# Tuning a nanobody against a TerB family protein

The target was a TerB family tellurite resistance protein from a Sphingobacteriaceae bacterium, or possibly one domain of it. The modelled binding site lay mostly on helices, with a loop alongside, and mixed hydrophobic with charged side chains.

Target sequence: MFRKDYLQRQFEEFGKVLATILGFKKSGDMQSFENEIEKAVKTFTALELDALLKMDLESFEKMVKHNETLRPDQIKILADLFYERSFVFDKQEQAEDMKDMLSRAYFLYKRYTQELTANEFNLEVNYRLQMITEIIHQPNLQ

The binder was a 113-residue nanobody, which started as: DVQLQASGGGSVQAGGSLRLSCVASQNISDFLLVGWYRQVPGSQRERVALIAGGVLYYAGSVEGRFTISRDNAKNSIYLQMNNLKPEDSAVYYCRAMLYGSYWGQGTQVTVSS

Co-folded model of the target and the binder:
């Protein structure tokens, strides 16, 4: 009962924050967008965005895989934030920056699905995993 | 449910050009991923070209020869194929993805030596 009510309030609070973040992106206010992302990471996960971004991809993947302090809801919140941040890299010369950020979201979403029981399924997360795979997966030219 | 209609395939000699079109039954401006795939009988579909967010991605074998584009006003996705080679012969499928994945029924491209 208490845990369910807490999670519902967390989802509602994050939903409002995400709407604000998307509003800044739509209006082109990229400084406010980045500031709100940074605040949201700290508020909802107690982590620092700058520290996460300084990790190379291999180190980030290992951290996500072996992390034992983040709850599943925090993992998903962080994944959603990295996912939305990735599409600010919308110029062709930024394609590798977009792929890097999407890879980070992918590792988080993948970890989130591993926290779900066999009877649980998140349709949105599954579709995001498929779409990210299509973007970051290097086709085998052979 | 989104329906995709692919067209523009045909037979052409090596070095020739074709333009593929894919028309969606509804607005696709919100789809974050649209693209073209191709399949040779007995093989899996392979990625040819994608538009993701605002960034274009190409398979190495077609880079510099093929150009993907979209026209949101016409709910259409295009693939301009130049300097075609016999190994480009395949059935070409368009795709659009957001909360689901939708495929066209394919259009045959045949490139003769």
């Amino acid at each position: 009962m208490f845990r369910k009510d807490y999670l519902q309030r967390q989802f509602e609070e994050f939903g409002k924050v995400l709407a604000t973040i998307l509003g800044f992106k739509k209006s082109g206010d990229m400084q406010s967008f980045e500031n709100e992302i940074e605040k949201a990471v700290k508020t909802f996960t107690a982590l620092e965005l700058d520290a996460l971004l300084k990790m190379d991809l291999e180190s980030f993947e290992k951290m996500v895989k072996h992390n034992e302090t983040l709850r599943p809801d925090q993992i998903k919140i962080l994944a959603d934030l990295f996912y939305e941040r990735s599409f600010v890299f919308d110029k062709q010369e930024q394609a590798e920056d977009m792929k890097d950020m999407l890879s980070r979201a992918y590792f988080l979403y993948k970890r989130y699905t591993q926290e779900l029981t066999a009877n649980e399924f998140n349709l949105e997360v599954n579709y995001r995993l498929q779409m990210i795979t299509e973007i970051i997966h290097q086709p085998n030219l052979q | 449910d989104v329906q995709l209609q692919a067209s523009g395939g045909g037979s052409v000699q090596a070095g020739g050009s074709l333009r593929l079109s894919c028309v969606a039954s509804q607005n696709i401006s919100d789809f974050l991923l649209v693209g073209w795939y191709r399949q040779v009988p007995g093989s899996q579909r392979e990625r040819v070209a994608l538009i993701a967010g605002g960034v274009l991605y190409y398979a190495g074998s077609v880079e510099g020869r093929f150009t993907i584009s979209r026209d949101n006003a016409k709910n259409s996705i295009y693939l301009q194929m130049n300097n075609l080679k016999p190994e480009d012969s395949a059935v070409y499928y368009c795709r659009a993805m957001l909360y689901g994945s939708y495929w066209g029924q394919g259009t045959q491209v045949t490139v003769s030596s």

All structures and binding outcomes here were computed, and none was measured. Residues are numbered sequentially along each chain, not by an antibody scheme.

Initially, the nanobody's Leu32 and Leu33 in CDR1 and Met97 in CDR3 gathered around target Met131. In CDR2, Val55 and Tyr57 rested against target Ala95, while framework Tyr37 and CDR3 Arg95 made polar contacts with target Glu134. Each mutant was built on, and compared with, the best design up to that point, called the working design.

## 1. G53D

G53D in CDR2 caused a large predicted loss of affinity and was dropped. Gly53 had only grazed target Phe87, and the mutant could not be placed with confidence. There may be little room for a side chain here, particularly a charged one beside an aromatic ring.

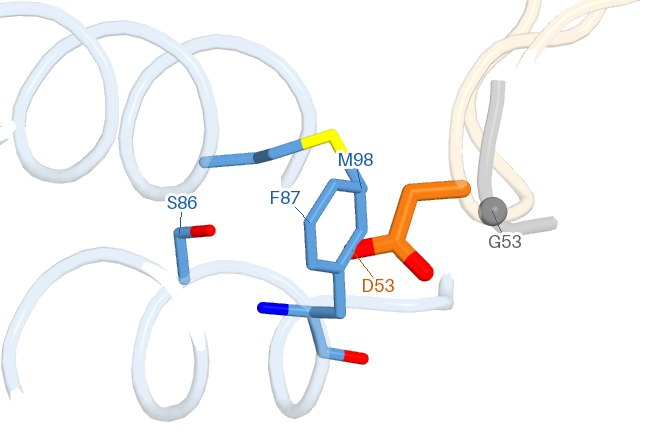
G53D laid onto the earlier design's pose near target Ser86, Phe87 and Met98, with the old residue gray, the new one orange and target residues blue. Throughout, dashed lines are the polar contacts of just the one model drawn; only those that persist from model to model count as bonds in the text.

## 2. Y57E and L98V

Together, Y57E and L98V were predicted to be deleterious, and neither was kept. Tyr57 had lain against target Ala95, Lys99 and Ile135, whereas Glu57 offered only a salt bridge to Lys99. In CDR3, Val98 lost leucine's faint contact with target Tyr127. The charge pair may have been a poor trade for aromatic packing, though the two mutations were not separated.

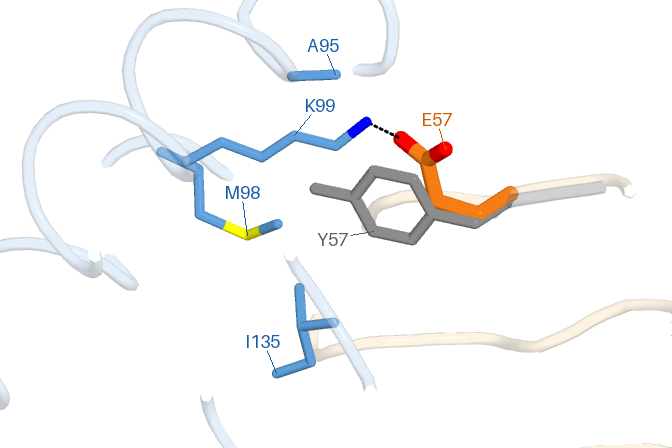
Y57E with target Ala95, Met98, Lys99 and Ile135.

## 3. R95T

Predicted affinity decreased with R95T, so arginine stayed. Binder Arg95 had formed a salt bridge with target Glu134. Threonine, short and uncharged, made no lasting contact, and the missing charge pair probably explains the loss.

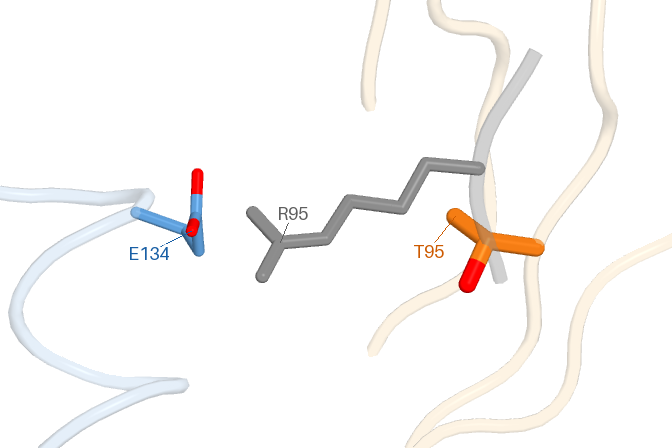
R95T beside target Glu134.

## 4. L56I

L56I in CDR2 was predicted to be beneficial and entered the working design. Both residues hydrogen-bonded to target Gln92 through their backbone, so the contacts do not explain the gain. Isoleucine branches close to the backbone and might favor a suitable local conformation.

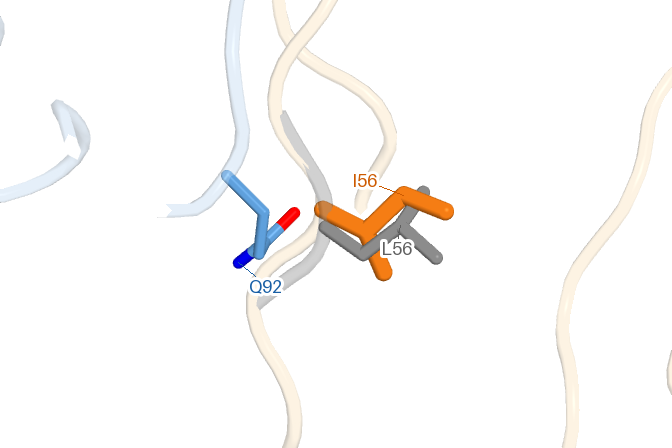
L56I beside target Gln92.

## 5. V55Q and Y57D

The mutant carrying V55Q and Y57D was expected to be a much weaker binder and was discarded. Val55 had sat against target Asp90, Ala95 and Met98. In the working design, Tyr57 touched target Ala95, Met98, Lys99 and Ile135 and hydrogen-bonded to the Ala95 backbone. No reliable binding arrangement emerged for the mutant, perhaps because polar replacements suited this largely nonpolar patch poorly.

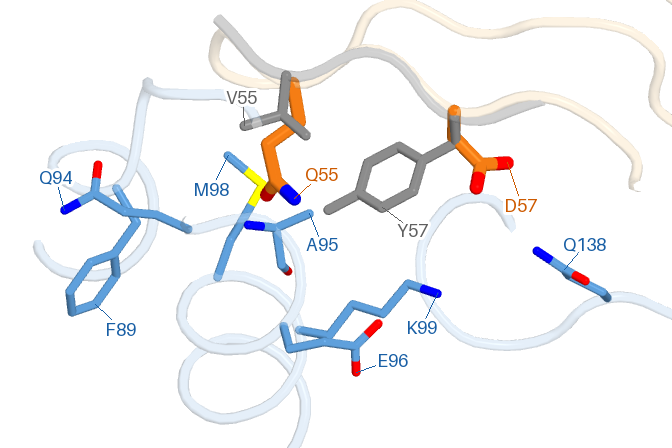
V55Q and Y57D laid onto the earlier design's pose, near target residues including Phe89, Ala95, Met98 and Lys99.

## 6. L33I and Y57Q

Combining L33I with Y57Q brought a large predicted loss, leaving the working design unchanged. Leu33 had nestled against target Met131 and Ile135, and Tyr57 had reached from target Ala95 across to Ile135. The mutant's placement was uncertain, and this pair alone could not show which mutation was responsible.

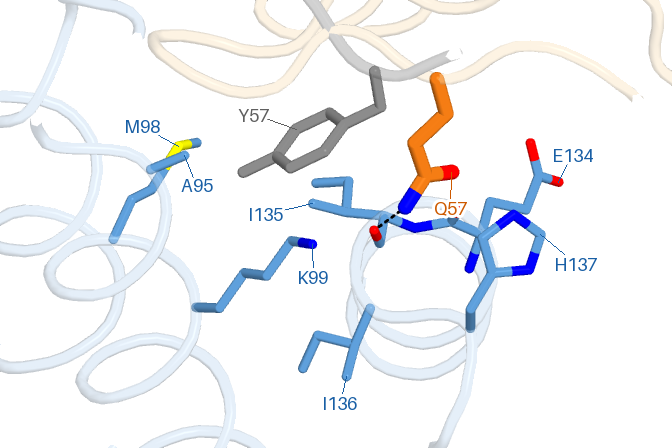
Y57Q with target residues including Ala95, Met98, Lys99 and Ile135.

## 7. L33I

On its own, L33I was predicted to be strongly deleterious and was rejected. Again there was no dependable pose. Isoleucine matches leucine in size but branches differently, so the fit against target Met131 and Ile135 may depend on shape. This mutation could have accounted for the previous loss, leaving the effect of Y57Q unresolved.

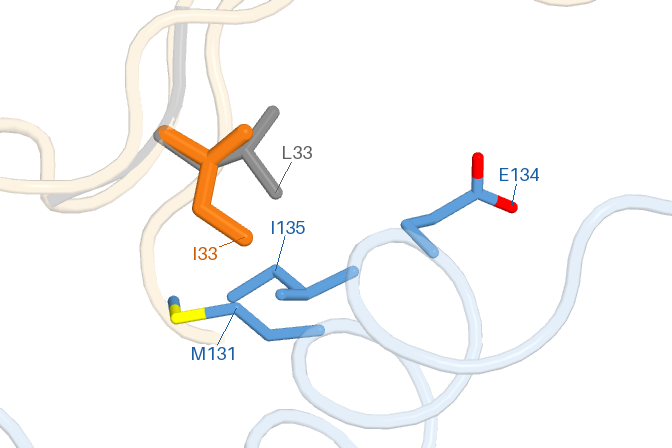
L33I laid onto the earlier design's pose, with target Met131, Glu134 and Ile135.

## 8. V55N

With V55N, predicted affinity decreased sharply, and valine was retained. The mutant had no convincing position on the target. Asparagine's amide is costly to remove from water, which may make it a poor substitute for valine against target Ala95 and Met98.

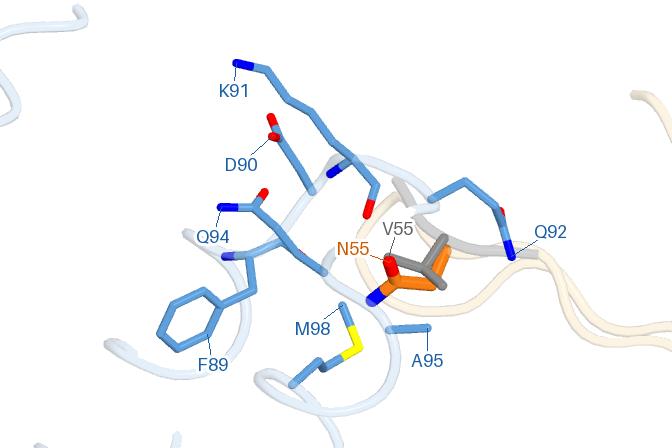
V55N laid onto the earlier design's pose, near target residues including Asp90, Ala95 and Met98.

## 9. L32K

L32K produced a predicted gain and was carried forward. In the working design, Leu32 had packed only against target Met131. Lys32 contacted target Tyr83, Phe87 and Met131 and formed a salt bridge with Glu84, despite the nearby positive charge of target Lys25. Binder Ser101 also gained contact with target Tyr127. Lysine probably served two purposes, its hydrocarbon stem covering nonpolar surface while its charged tip reached the acid.

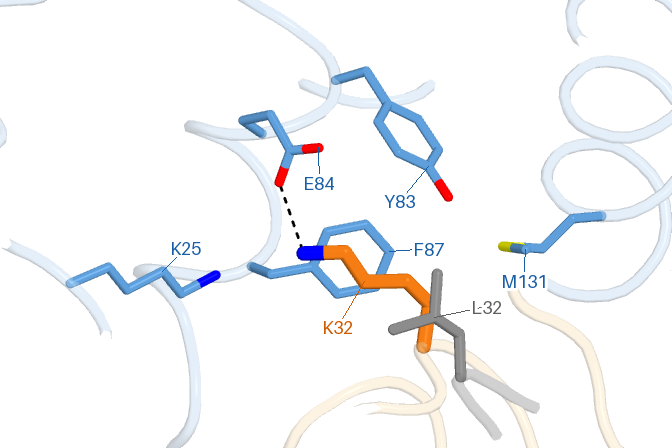
L32K with target Lys25, Tyr83, Glu84, Phe87 and Met131.

## 10. K32I

The K32I mutant was expected to be a weaker binder, so lysine remained. Ile32 still touched target Phe87 and Met131 but lost Tyr83 and the Glu84 salt bridge. Elsewhere, binder Ser101 left target Tyr127, while binder Arg95 gained packing against target Glu134. Hydrophobic contact alone apparently did not replace lysine's reach and charge.

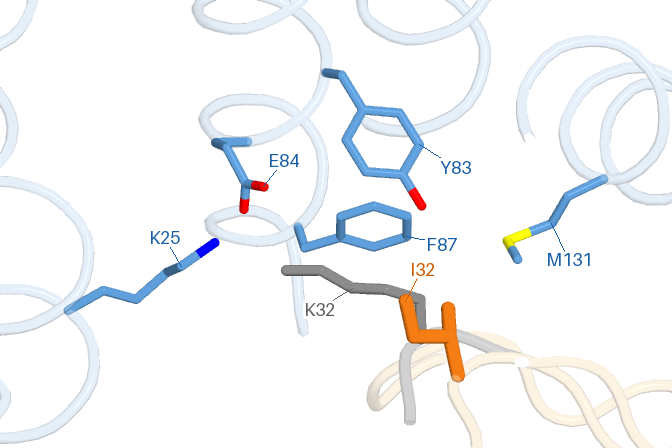
K32I with target Lys25, Tyr83, Glu84, Phe87 and Met131.

## 11. V55I and Y99N

When V55I and Y99N were introduced together, predicted affinity increased, and both joined the working design. Ile55 kept valine's contacts with target Asp90, Ala95 and Met98 and added Phe89, Lys91 and Gln94. In CDR3, Tyr99 had been skimming target Glu124 and Tyr127, and Asn99 only brushed Tyr127. Fuller packing by isoleucine is a plausible explanation, but neither mutation was tested alone.

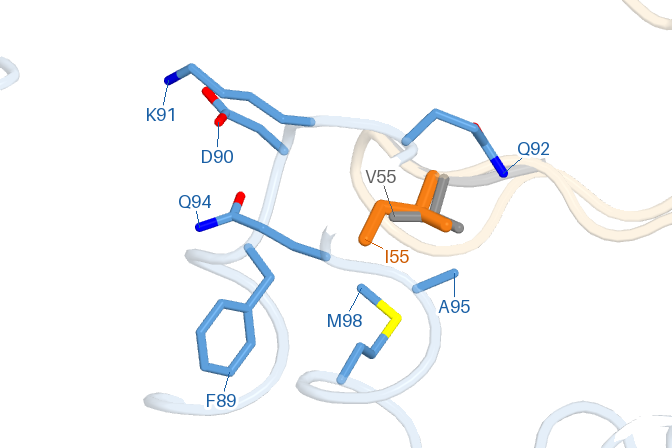
V55I with target residues including Phe89, Asp90, Lys91, Gln94, Ala95 and Met98.

## 12. Y58D and N99D

The pair Y58D and N99D was predicted to be neutral and was not adopted. Binder position 58 had no persistent target contact with either side chain, and position 99 stayed at the fringe of target Tyr127. The new charges seemingly had little to interact with.

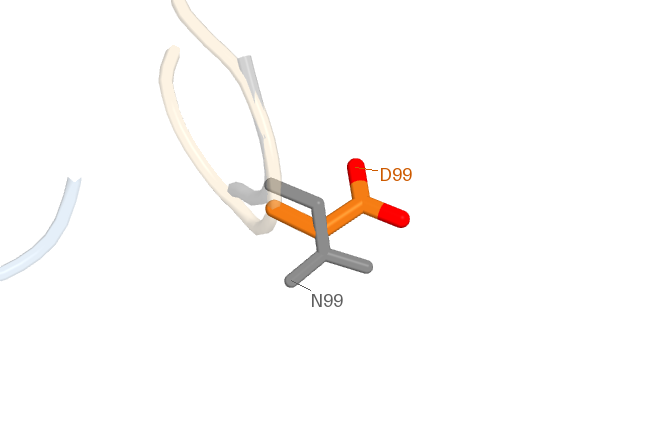
N99D, with no target residue close enough to be drawn.

## 13. K32F

K32F led to a large predicted loss and was set aside. Phe32 pressed against target Phe87, Met98 and Met131 but gave up Tyr83 and the salt bridge to Glu84. Binder Arg95 again gained packing against target Glu134. As with isoleucine, losing the charge probably mattered, and the rigid, bulky ring may have been harder to accommodate.

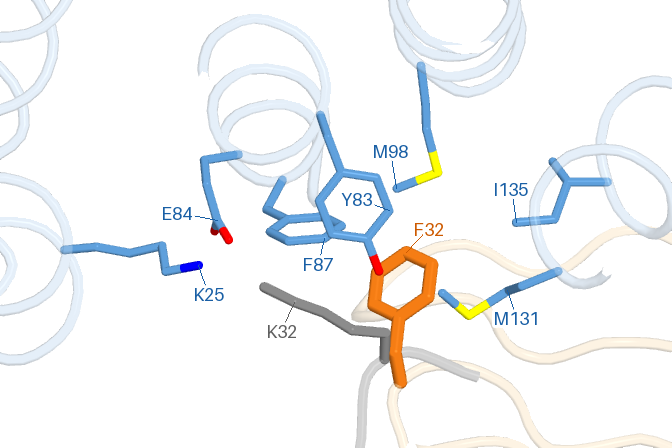
K32F with target residues including Tyr83, Glu84, Phe87, Met98 and Met131.

## 14. A59G

A59G left predicted affinity about the same, and alanine stayed. Neither residue at this CDR2 position engaged the target consistently, so the lost methyl group probably contributed little.

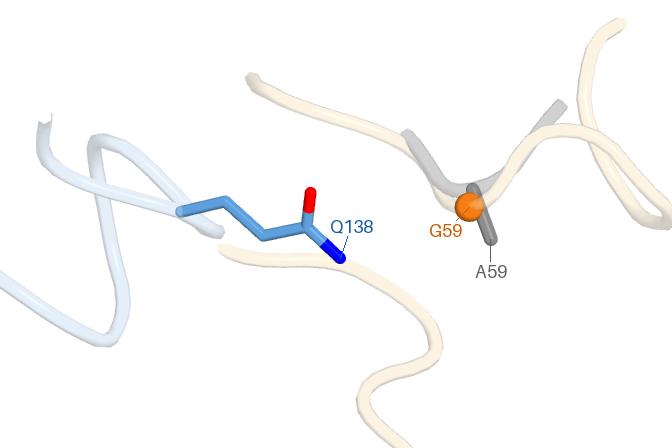
A59G with target Gln138.

## 15. G100L

G100L in CDR3 was predicted to be deleterious and was not kept. Gly100 had scarcely reached target Tyr127, whereas Leu100 packed against both Leu123 and Tyr127. The added contacts do not explain the loss, though the loop may need glycine's backbone freedom.

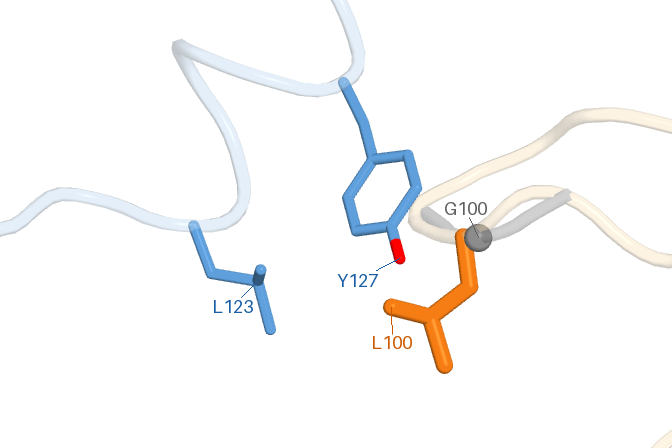
G100L with target Leu123 and Tyr127.

## The final design and what the target favors

The best design carried L32K, V55I, L56I and Y99N. It was expected to be a much stronger binder than the starting nanobody, and its interface was modelled with confidence.

Final sequence: DVQLQASGGGSVQAGGSLRLSCVASQNISDFKLVGWYRQVPGSQRERVALIAGGIIYYAGSVEGRFTISRDNAKNSIYLQMNNLKPEDSAVYYCRAMLNGSYWGQGTQVTVSS

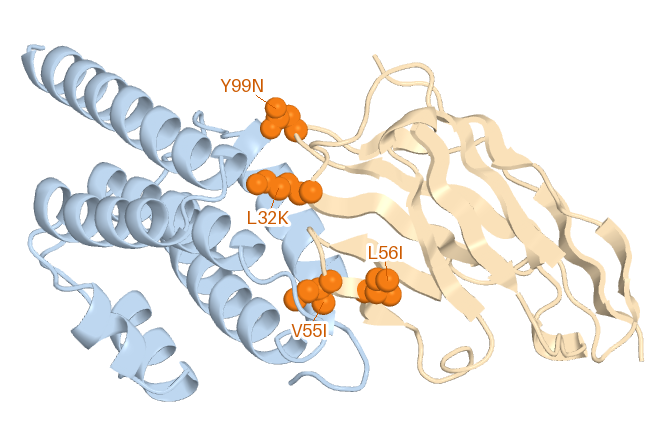
The whole final complex, with the target pale blue, the binder pale orange and side chains that differ from the start as orange spheres.

The predictions favor closely fitted hydrophobic packing flanked by salt bridges. On the binder, that means leucine at 33 against target Met131 and Ile135, a branched hydrophobic residue such as isoleucine at 55, and probably tyrosine at 57, although that position was only changed in pairs. Isoleucine is preferred over leucine at 56, whose backbone bonds to target Gln92. Long, positive side chains suit positions 32 and 95, with lysine meeting target Glu84 and arginine meeting Glu134. Framework Tyr37 and Arg47 also hydrogen-bonded to target Glu134 but were never varied.

The predictions argue against aspartate at binder position 53, isoleucine at 33, polar residues at 55, purely hydrophobic residues at 32, threonine at 95 and leucine at 100. Positions 58, 59 and 99 tolerated the changes tried, while near the center of the interface even a shift in side-chain branching mattered.